A nanobody against a Synechococcus ABM domain

The binder covered a surface where a helix of the target lies beside a beta strand, offering hydrophobic side chains, several charges and exposed backbone groups. The target was an ABM domain-containing protein from an unclassified Synechococcus, and the binder was a nanobody of 124 residues. All structures and binding effects described here were predicted by computation, not measured.

Target sequence: MQASSLNEQQILVIASMKIKFAEQERSDFYRVTNTLIQKTIMIENPIQYTCCENINDPTDFTWNETWPSKSALDKHFSSDHVQEWLRWVQPSLIEPIKAIFVETTKTTAL

Starting nanobody: QVQLQQSGGGLVQAGGSLRLSCAASGRLDSIASVGWFRQAPGKEREFVGGIFWYGSRATYADSVRGRFTISRDDAKATVYLQMNSLKPEDTAVYYCATSSVLTLVLKESEADIWGQGTQVTVSS

Structure prediction before any mutation:
């Protein structure tokens, strides 16, 4: 493979999801989703991989992910653990998940 | 704003192959998934298969599974539908569509932008 000479860009993912719960389902969502997050971090080593709850709207969650390359993101979305989680969460969605993918040109840390 | 330009298609004998192309241009950051649909004369448009814009995972309707393959050329911002072992019942106008919804099985109501359509005719 000769990809090392190519310009690999970091990919930002911002995904929006809204979840409707009963009380018992919320604790299951946290537990199962944290398992997905820990597995992803351990196996795939993303730059950032978080799911944030809106403190003003407890149905509203935003995923913030940063991947080192398109190839890394492609592997993540193709993985069984992501696909199993997407299938599992589907019945709890108020609306379909929407996502934006941003190919970065420059990253500056503060 | 996203623009979709389809190409490929045409007339082929049963058992033959064709490759359809769907080239995207404009603001591509709103694309999360791409779906292929088809509409035969006198029938409703039906889902054929879908793929994530970023990712290699694809899914297919049962009627085409094993015969059709969806792929991407990221440099050209183009999604392909490779159709093998074509049958007369595959005759239809084929459409690609993009969506900001992160799903492999795209519904028509979730599609944001549609390509213009490409006729595929399979003779017996």
């Amino acid at each position: 493979m000769q990809a090392s000479s190519l310009n690999e860009q970091q990919i930002l993912v911002i995904a929006s999801m809204k979840i409707k719960f009963a009380e018992q389902e919320r604790s299951d969502f946290y537990r199962v989703t944290n398992t997905l997050i820990q597995k992803t971090i351990m196996i795939e080593n993303p730059i950032q991989y978080t799911c944030c709850e809106n403190i003003n709207d407890p149905t509203d969650f935003t995923w913030n992910e940063t991947w080192p390359s398109k190839s890394a993101l492609d592997k993540h979305f193709s993985s069984d653990h992501v696909q199993e989680w997407l299938r599992w969460v589907q019945p709890s969605l108020i609306e379909p998940i929407k996502a934006i993918f941003v190919e970065t040109t420059k990253t500056t840390a503060l | 704003q996203v623009q979709l330009q389809q190409s490929g298609g045409g007339l082929v004998q049963a058992g033959g192959s064709l490759r359809l192309s769907c080239a995207a241009s404009g603001r591509l950051d709103s694309i999360a998934s791409v779906g292929w649909f088809r509409q035969a004369p006198g029938k409703e448009r039906e889902f054929v298969g879908g793929i994530f814009w970023y990712g290699s995972r694809a899914t297919y309707a049962d009627s085409v599974r094993g015969r059709f393959t969806i792929s991407r050329d990221d440099a050209k911002a183009t999604v392909y539908l490779q159709m093998n072992s074509l049958k007369p019942e595959d005759t239809a106008v084929y459409y690609c569509a993009t969506s900001s919804v992160l799903t492999l099985v795209l519904k028509e109501s979730e599609a944001d932008i549609w390509g213009q359509g490409t006729q595929v005719t399979v003779s017996s």

Residues are numbered sequentially along each chain, without an antibody numbering scheme. In the starting model, the binder's CDR2 lay mainly against the helical stretch around target K70 to Q83, while CDR3 ran along target P96 to A99. Each mutant carried one swap in the binder and was compared with the parent sequence, meaning the best design up to that point.

1. R57K was disfavored by the calculation. In CDR2, arginine had formed a salt bridge with target D80, hydrogen bonded to the backbone of S78 and rested against Q83. The lysine mutant could not be placed reliably on the target. Lysine keeps the charge, so the broad guanidinium group, able to reach several partners at once, probably mattered too.

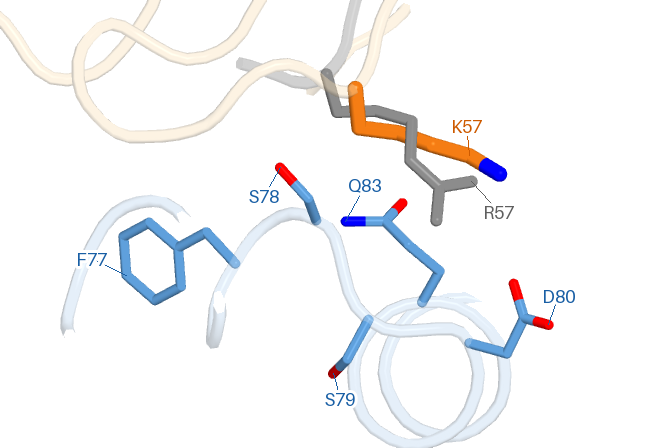
R57K near target S78, D80 and Q83, with the old side chain in gray, the new one in orange and target residues in blue. Each close-up shows one of several predicted models, with close polar atoms joined by dashes; a bond that most other predictions lack is treated as absent in the text.

2. With F52I, computed binding went down. This CDR2 phenylalanine had packed against target F77, and its replacement left the binding mode uncertain. Isoleucine is also hydrophobic, but it is shorter and has no flat face, which may have made it a poorer partner for the target's ring.

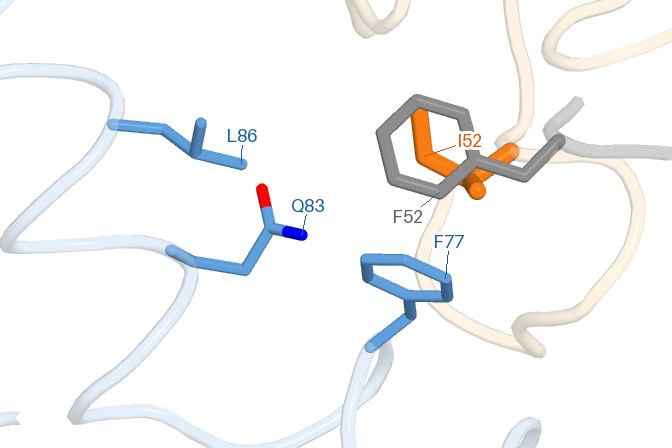
F52I beside target F77, Q83 and L86.

3. G55S made the modelled interface deteriorate. The CDR2 glycine had hydrogen bonded to target D74 through its backbone, whereas the serine mutant found no dependable position. Serine has the same backbone groups, so the likely trouble was a lack of room for a side chain, or a loop conformation that suits only glycine.

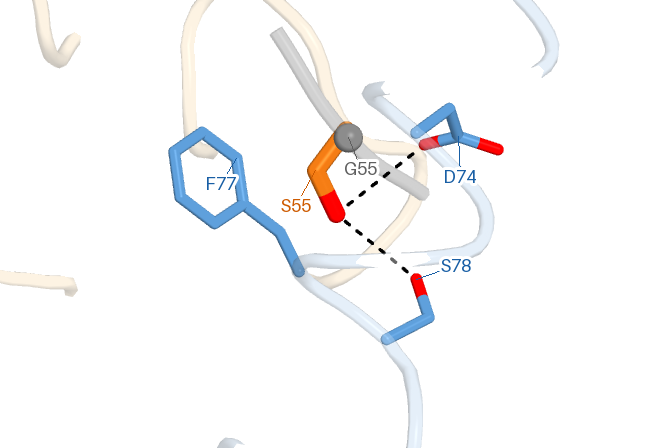
G55S with target D74, F77 and S78.

4. Computed binding went down with S56G. The serine, also in CDR2, had used both backbone and side chain to hydrogen bond with target S78. No trustworthy complex emerged for the mutant. Glycine removes the hydroxyl and loosens the backbone, and either could have unsettled the loop against the helix.

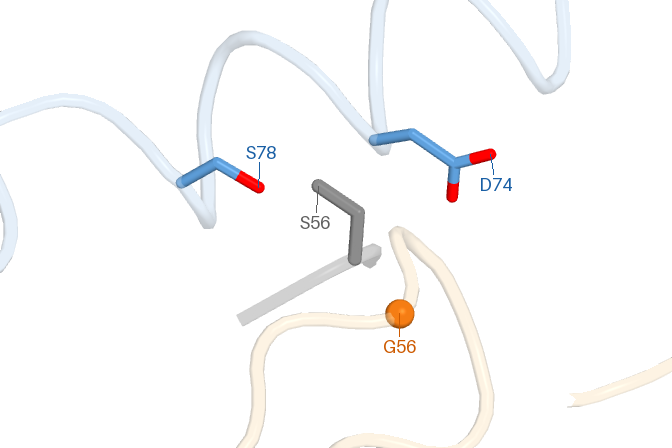
S56G, laid onto the parent's pose, near target D74 and S78.

5. The calculation disfavored A32I. The CDR1 alanine had only grazed target A99 and F101, and with isoleucine the nanobody's placement became doubtful. Enlarging a residue near a hydrophobic patch can add packing, but here the branched side chain may have crowded the target strand or the neighboring binder loops.

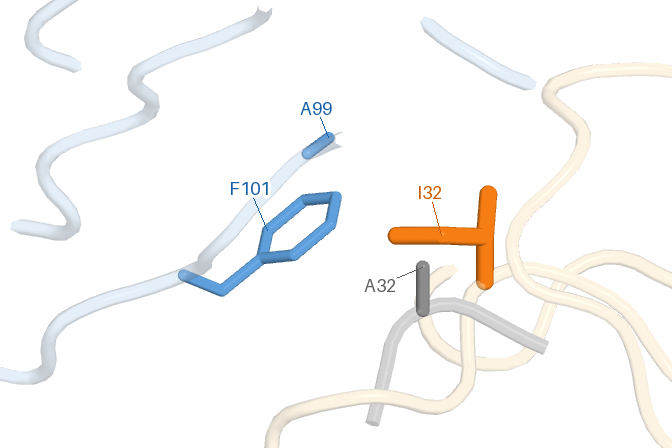
A32I facing target A99 and F101.

6. The modelled interface deteriorated with S100E. This CDR3 serine had made a backbone-to-backbone hydrogen bond with target A99, and the mutant gave no convincing arrangement. Such bonds require the chains to approach closely, which a long, charged side chain may have hindered. The nearby positive charge of target K98 evidently did not compensate.

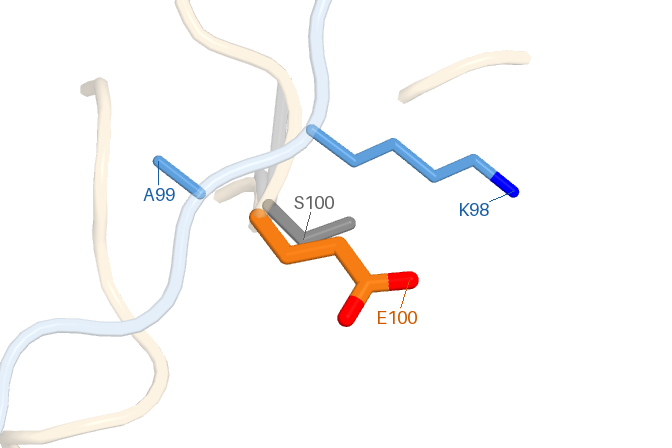
S100E alongside target K98 and A99.

7. With L104F, computed binding went up. The CDR3 leucine had merely brushed target Q83, whereas phenylalanine packed against L86 and R87. Binder V101 also gained contact with target I97. The larger ring plausibly spanned a gap to the helix, where leucine and the long side chain of arginine both offer surfaces suited to an aromatic group. This mutant became the parent sequence.

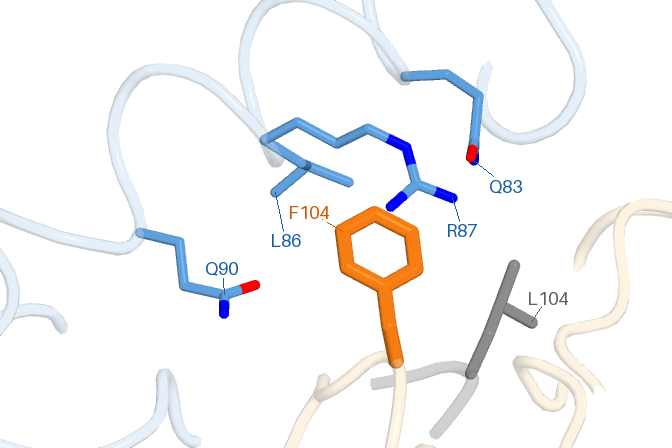
L104F among target Q83, L86, R87 and Q90.

8. V101G sent computed binding sharply down. The CDR3 valine had lain against target P96 and I97, but the glycine mutant had no well-defined position. The swap removed a nonpolar side chain and replaced a residue that favors extended backbone with a very flexible one, probably costing both packing and loop order.

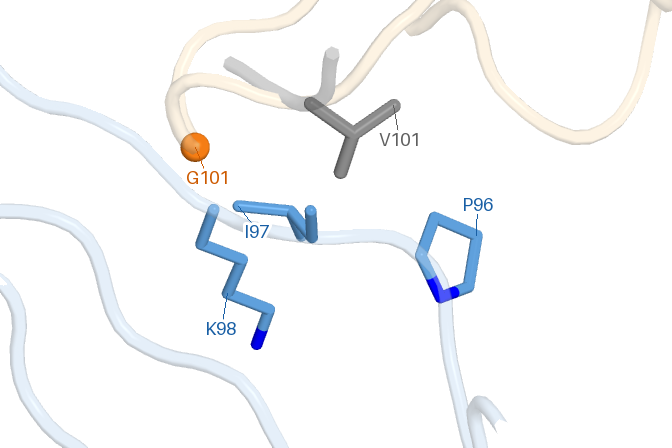
V101G, laid onto the parent's pose, near target P96, I97 and K98.

9. S100G was favored by the calculation. Glycine made the same backbone hydrogen bond to target A99 as serine had, so the contacts did not explain the gain. Together with the glutamate result, it suggested that this CDR3 position benefited from minimal bulk or greater backbone freedom. The swap was carried forward, making the parent sequence S100G/L104F.

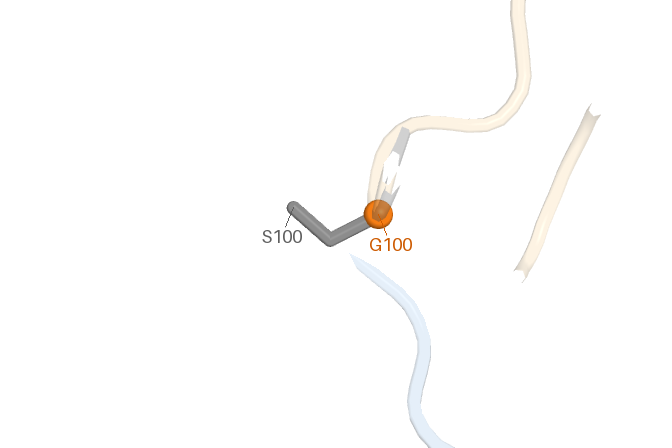
S100G, with no target residue close enough to be drawn.

10. On making F104Q, the modelled interface deteriorated severely. The ring had rested on target L86 and R87, and with glutamine the complex could no longer be predicted with confidence. Glutamine is fairly long, but its flexible chain and polar amide were presumably a poor substitute for a broad nonpolar face.

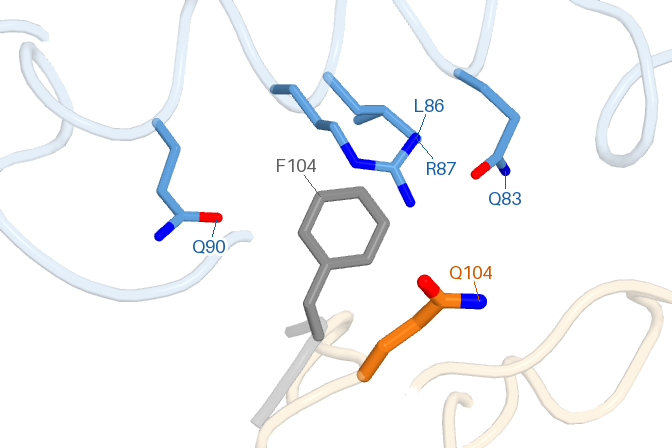
F104Q, laid onto the parent's pose, with target Q83, L86, R87 and Q90.

11. G55T was strongly disfavored by the calculation. As with serine, no reliable placement replaced the one in which the glycine backbone bonded to target D74. Threonine branches right next to the backbone, so it would be awkward either in a tight space or in a turn that depends on glycine.

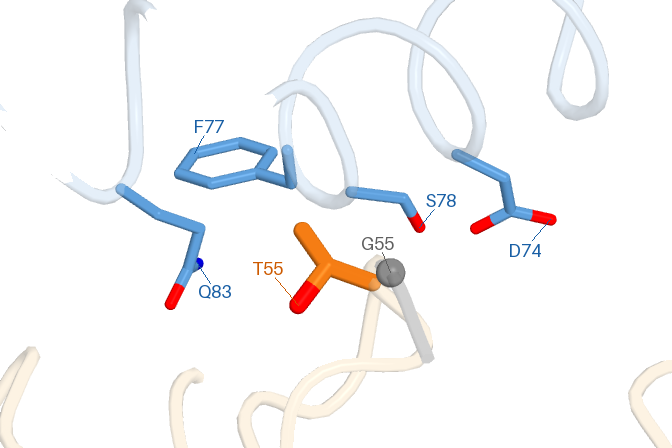
G55T, laid onto the parent's pose, near target D74, F77, S78 and Q83.

12. Computed binding went far down with F104L, which restored the original residue. The packing on target L86 and R87 disappeared, and leucine kept no consistent contact of its own. Binder L102 also lost touch with target A99. Hydrophobicity alone was therefore apparently insufficient, and the ring seemed to help seat other parts of CDR3.

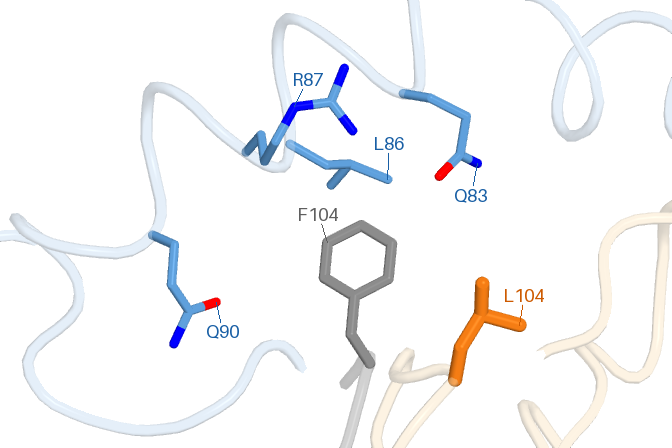
F104L beside target Q83, L86, R87 and Q90.

13. Y54I caused the modelled interface to deteriorate greatly. The CDR2 tyrosine had packed against K70 and L73 of the target helix and F101 of the strand. With isoleucine, the nanobody's position was uncertain. A short, branched side chain probably could not bridge these two structural elements as the ring had.

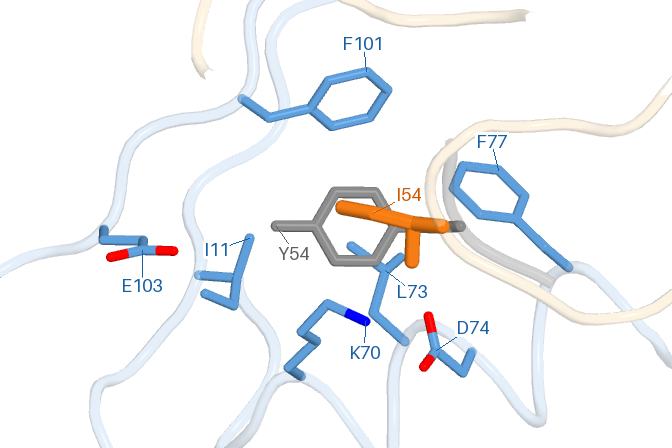
Y54I amid target residues including K70, L73 and F101.

14. The calculation heavily disfavored V101L. In this parent, valine contacted target P96, I97 and K98, while the leucine mutant yielded no credible complex. Leucine is only one carbon larger, but it branches farther from the backbone. Since glycine had also fared badly, the site appeared to select for a particular size and shape.

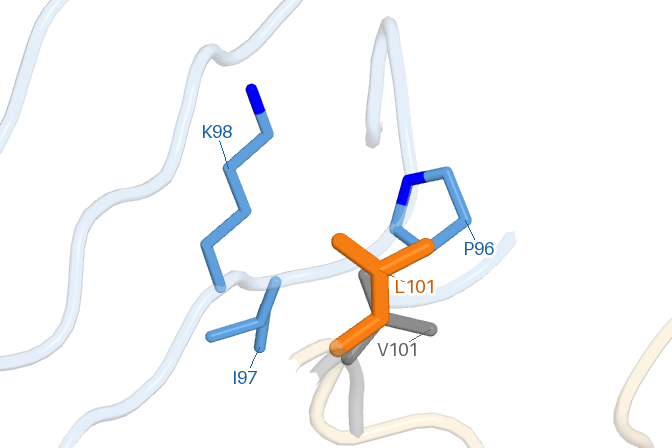
V101L, laid onto the parent's pose, against target P96, I97 and K98.

15. The modelled interface improved with D29S. Before and after the swap, this CDR1 residue made a backbone-to-backbone hydrogen bond with target F101, so the contacts gave no clear reason. A smaller, neutral side chain may have been easier to accommodate than a carboxylate beside a hydrophobic stretch of strand. The parent sequence became D29S/S100G/L104F.

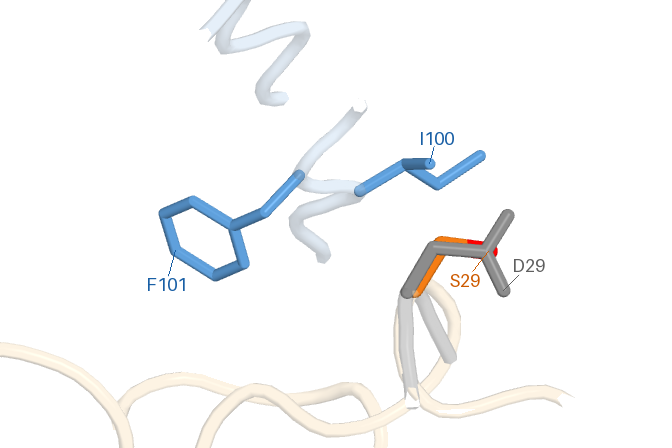
D29S next to target I100 and F101.

16. With Y54K, computed binding went steeply down. The model no longer settled on a binding mode, where tyrosine had nestled among target K70, L73 and F101. Lysine has the length that isoleucine lacked, but it would bring a positive charge near K70. Neither replacement offered an aromatic face, the simplest explanation for both results.

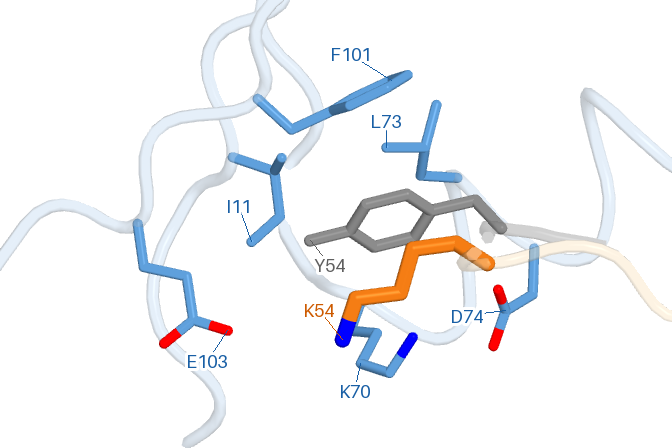
Y54K, laid onto the parent's pose, with target K70, L73, F101 and E103.

17. G55A brought a large deterioration of the modelled interface. Adding just a methyl group to the residue whose backbone bonded to target D74 left the placement unresolved. Alanine has neither a hydroxyl nor a branch, so the problem shared with serine and threonine was probably the presence of any side chain.

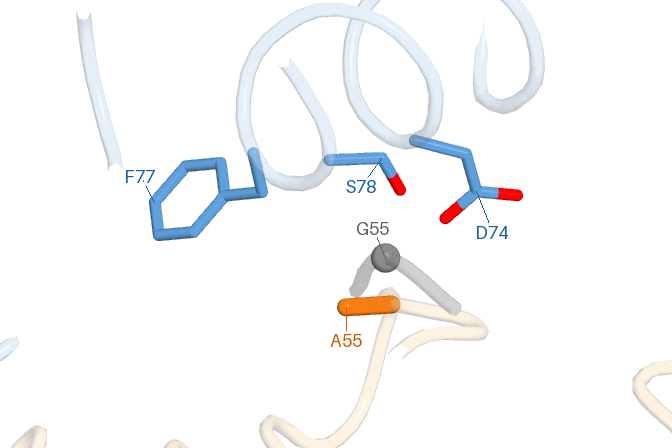
G55A, laid onto the parent's pose, near target D74, F77 and S78.

18. F104T was markedly disfavored by the calculation. Phenylalanine in this parent covered target Q83, L86 and R87, whereas threonine made no lasting contact. The losses spread along CDR3: binder V101 parted from target I97, binder L102 from A99, and binder E110 from P96. This reinforced the inference that the ring held the wider loop in place.

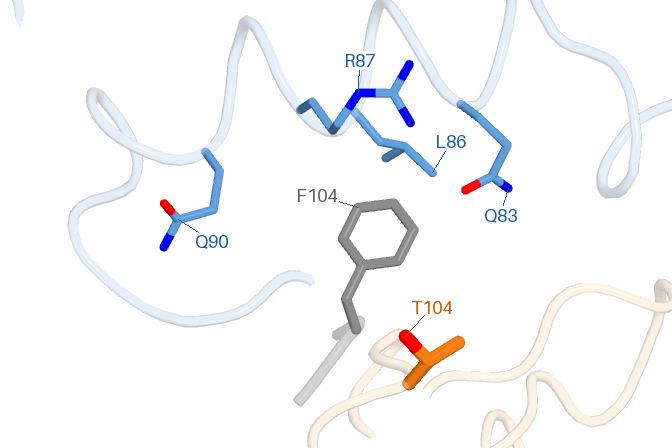
F104T facing target Q83, L86, R87 and Q90.

19. V101T left computed binding about the same. Threonine kept valine's packing on target P96, though not that on I97 and K98. It has nearly the same size and branching as valine, with a hydroxyl replacing a methyl, so shape seemed to matter more here than a wholly nonpolar surface. The parent sequence, with valine, was retained.

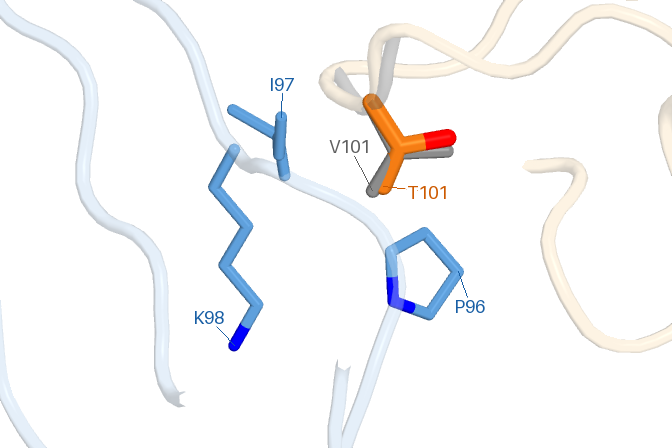
V101T beside target P96, I97 and K98.

The best design overall was D29S/S100G/L104F. Its computed binding was far above that of the starting nanobody, and its interface was predicted with confidence.

Final nanobody: QVQLQQSGGGLVQAGGSLRLSCAASGRLSSIASVGWFRQAPGKEREFVGGIFWYGSRATYADSVRGRFTISRDDAKATVYLQMNSLKPEDTAVYYCATSGVLTFVLKESEADIWGQGTQVTVSS

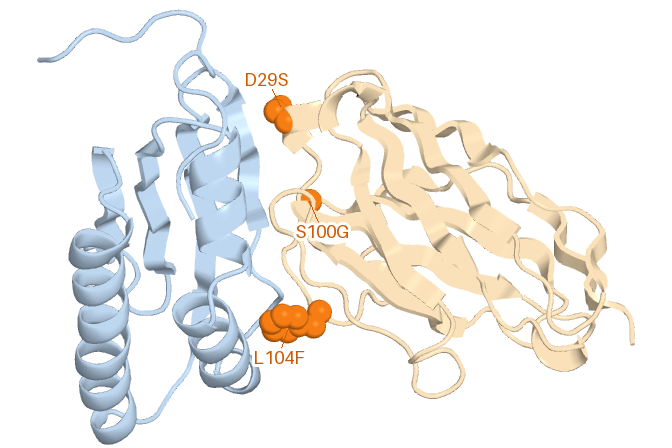
The whole final complex, with the target in pale blue, the binder in pale orange and the side chains that differ from the start as orange spheres.

Along the target helix, the predictions favored aromatic binder residues: F52 against target F77 and L86, Y54 against K70, L73 and the strand's F101, and F104 against Q83, L86 and R87. The polar parts of this surface were best served by binder G55 with its backbone at target D74, S56 bonding to S78, and R57 pairing with D80. Binder L102, which packed on target F77, I97 and A99, and the framework salt bridge from binder R72 to target D74 also featured in the final model, but neither was varied.

Along the target strand, the predictions favored backbone hydrogen bonds made by small, uncharged binder residues, S29 opposite target F101 and G100 opposite target A99. They also favored keeping alanine at binder position 32, and a compact, beta-branched valine or threonine at position 101 over target P96. The changes to avoid, on these calculations, were nonaromatic replacements for the three rings, any side chain at 55, glycine at 56 or 101, lysine at 57, extra bulk at 32 or 101, and acidic residues at 29 or 100.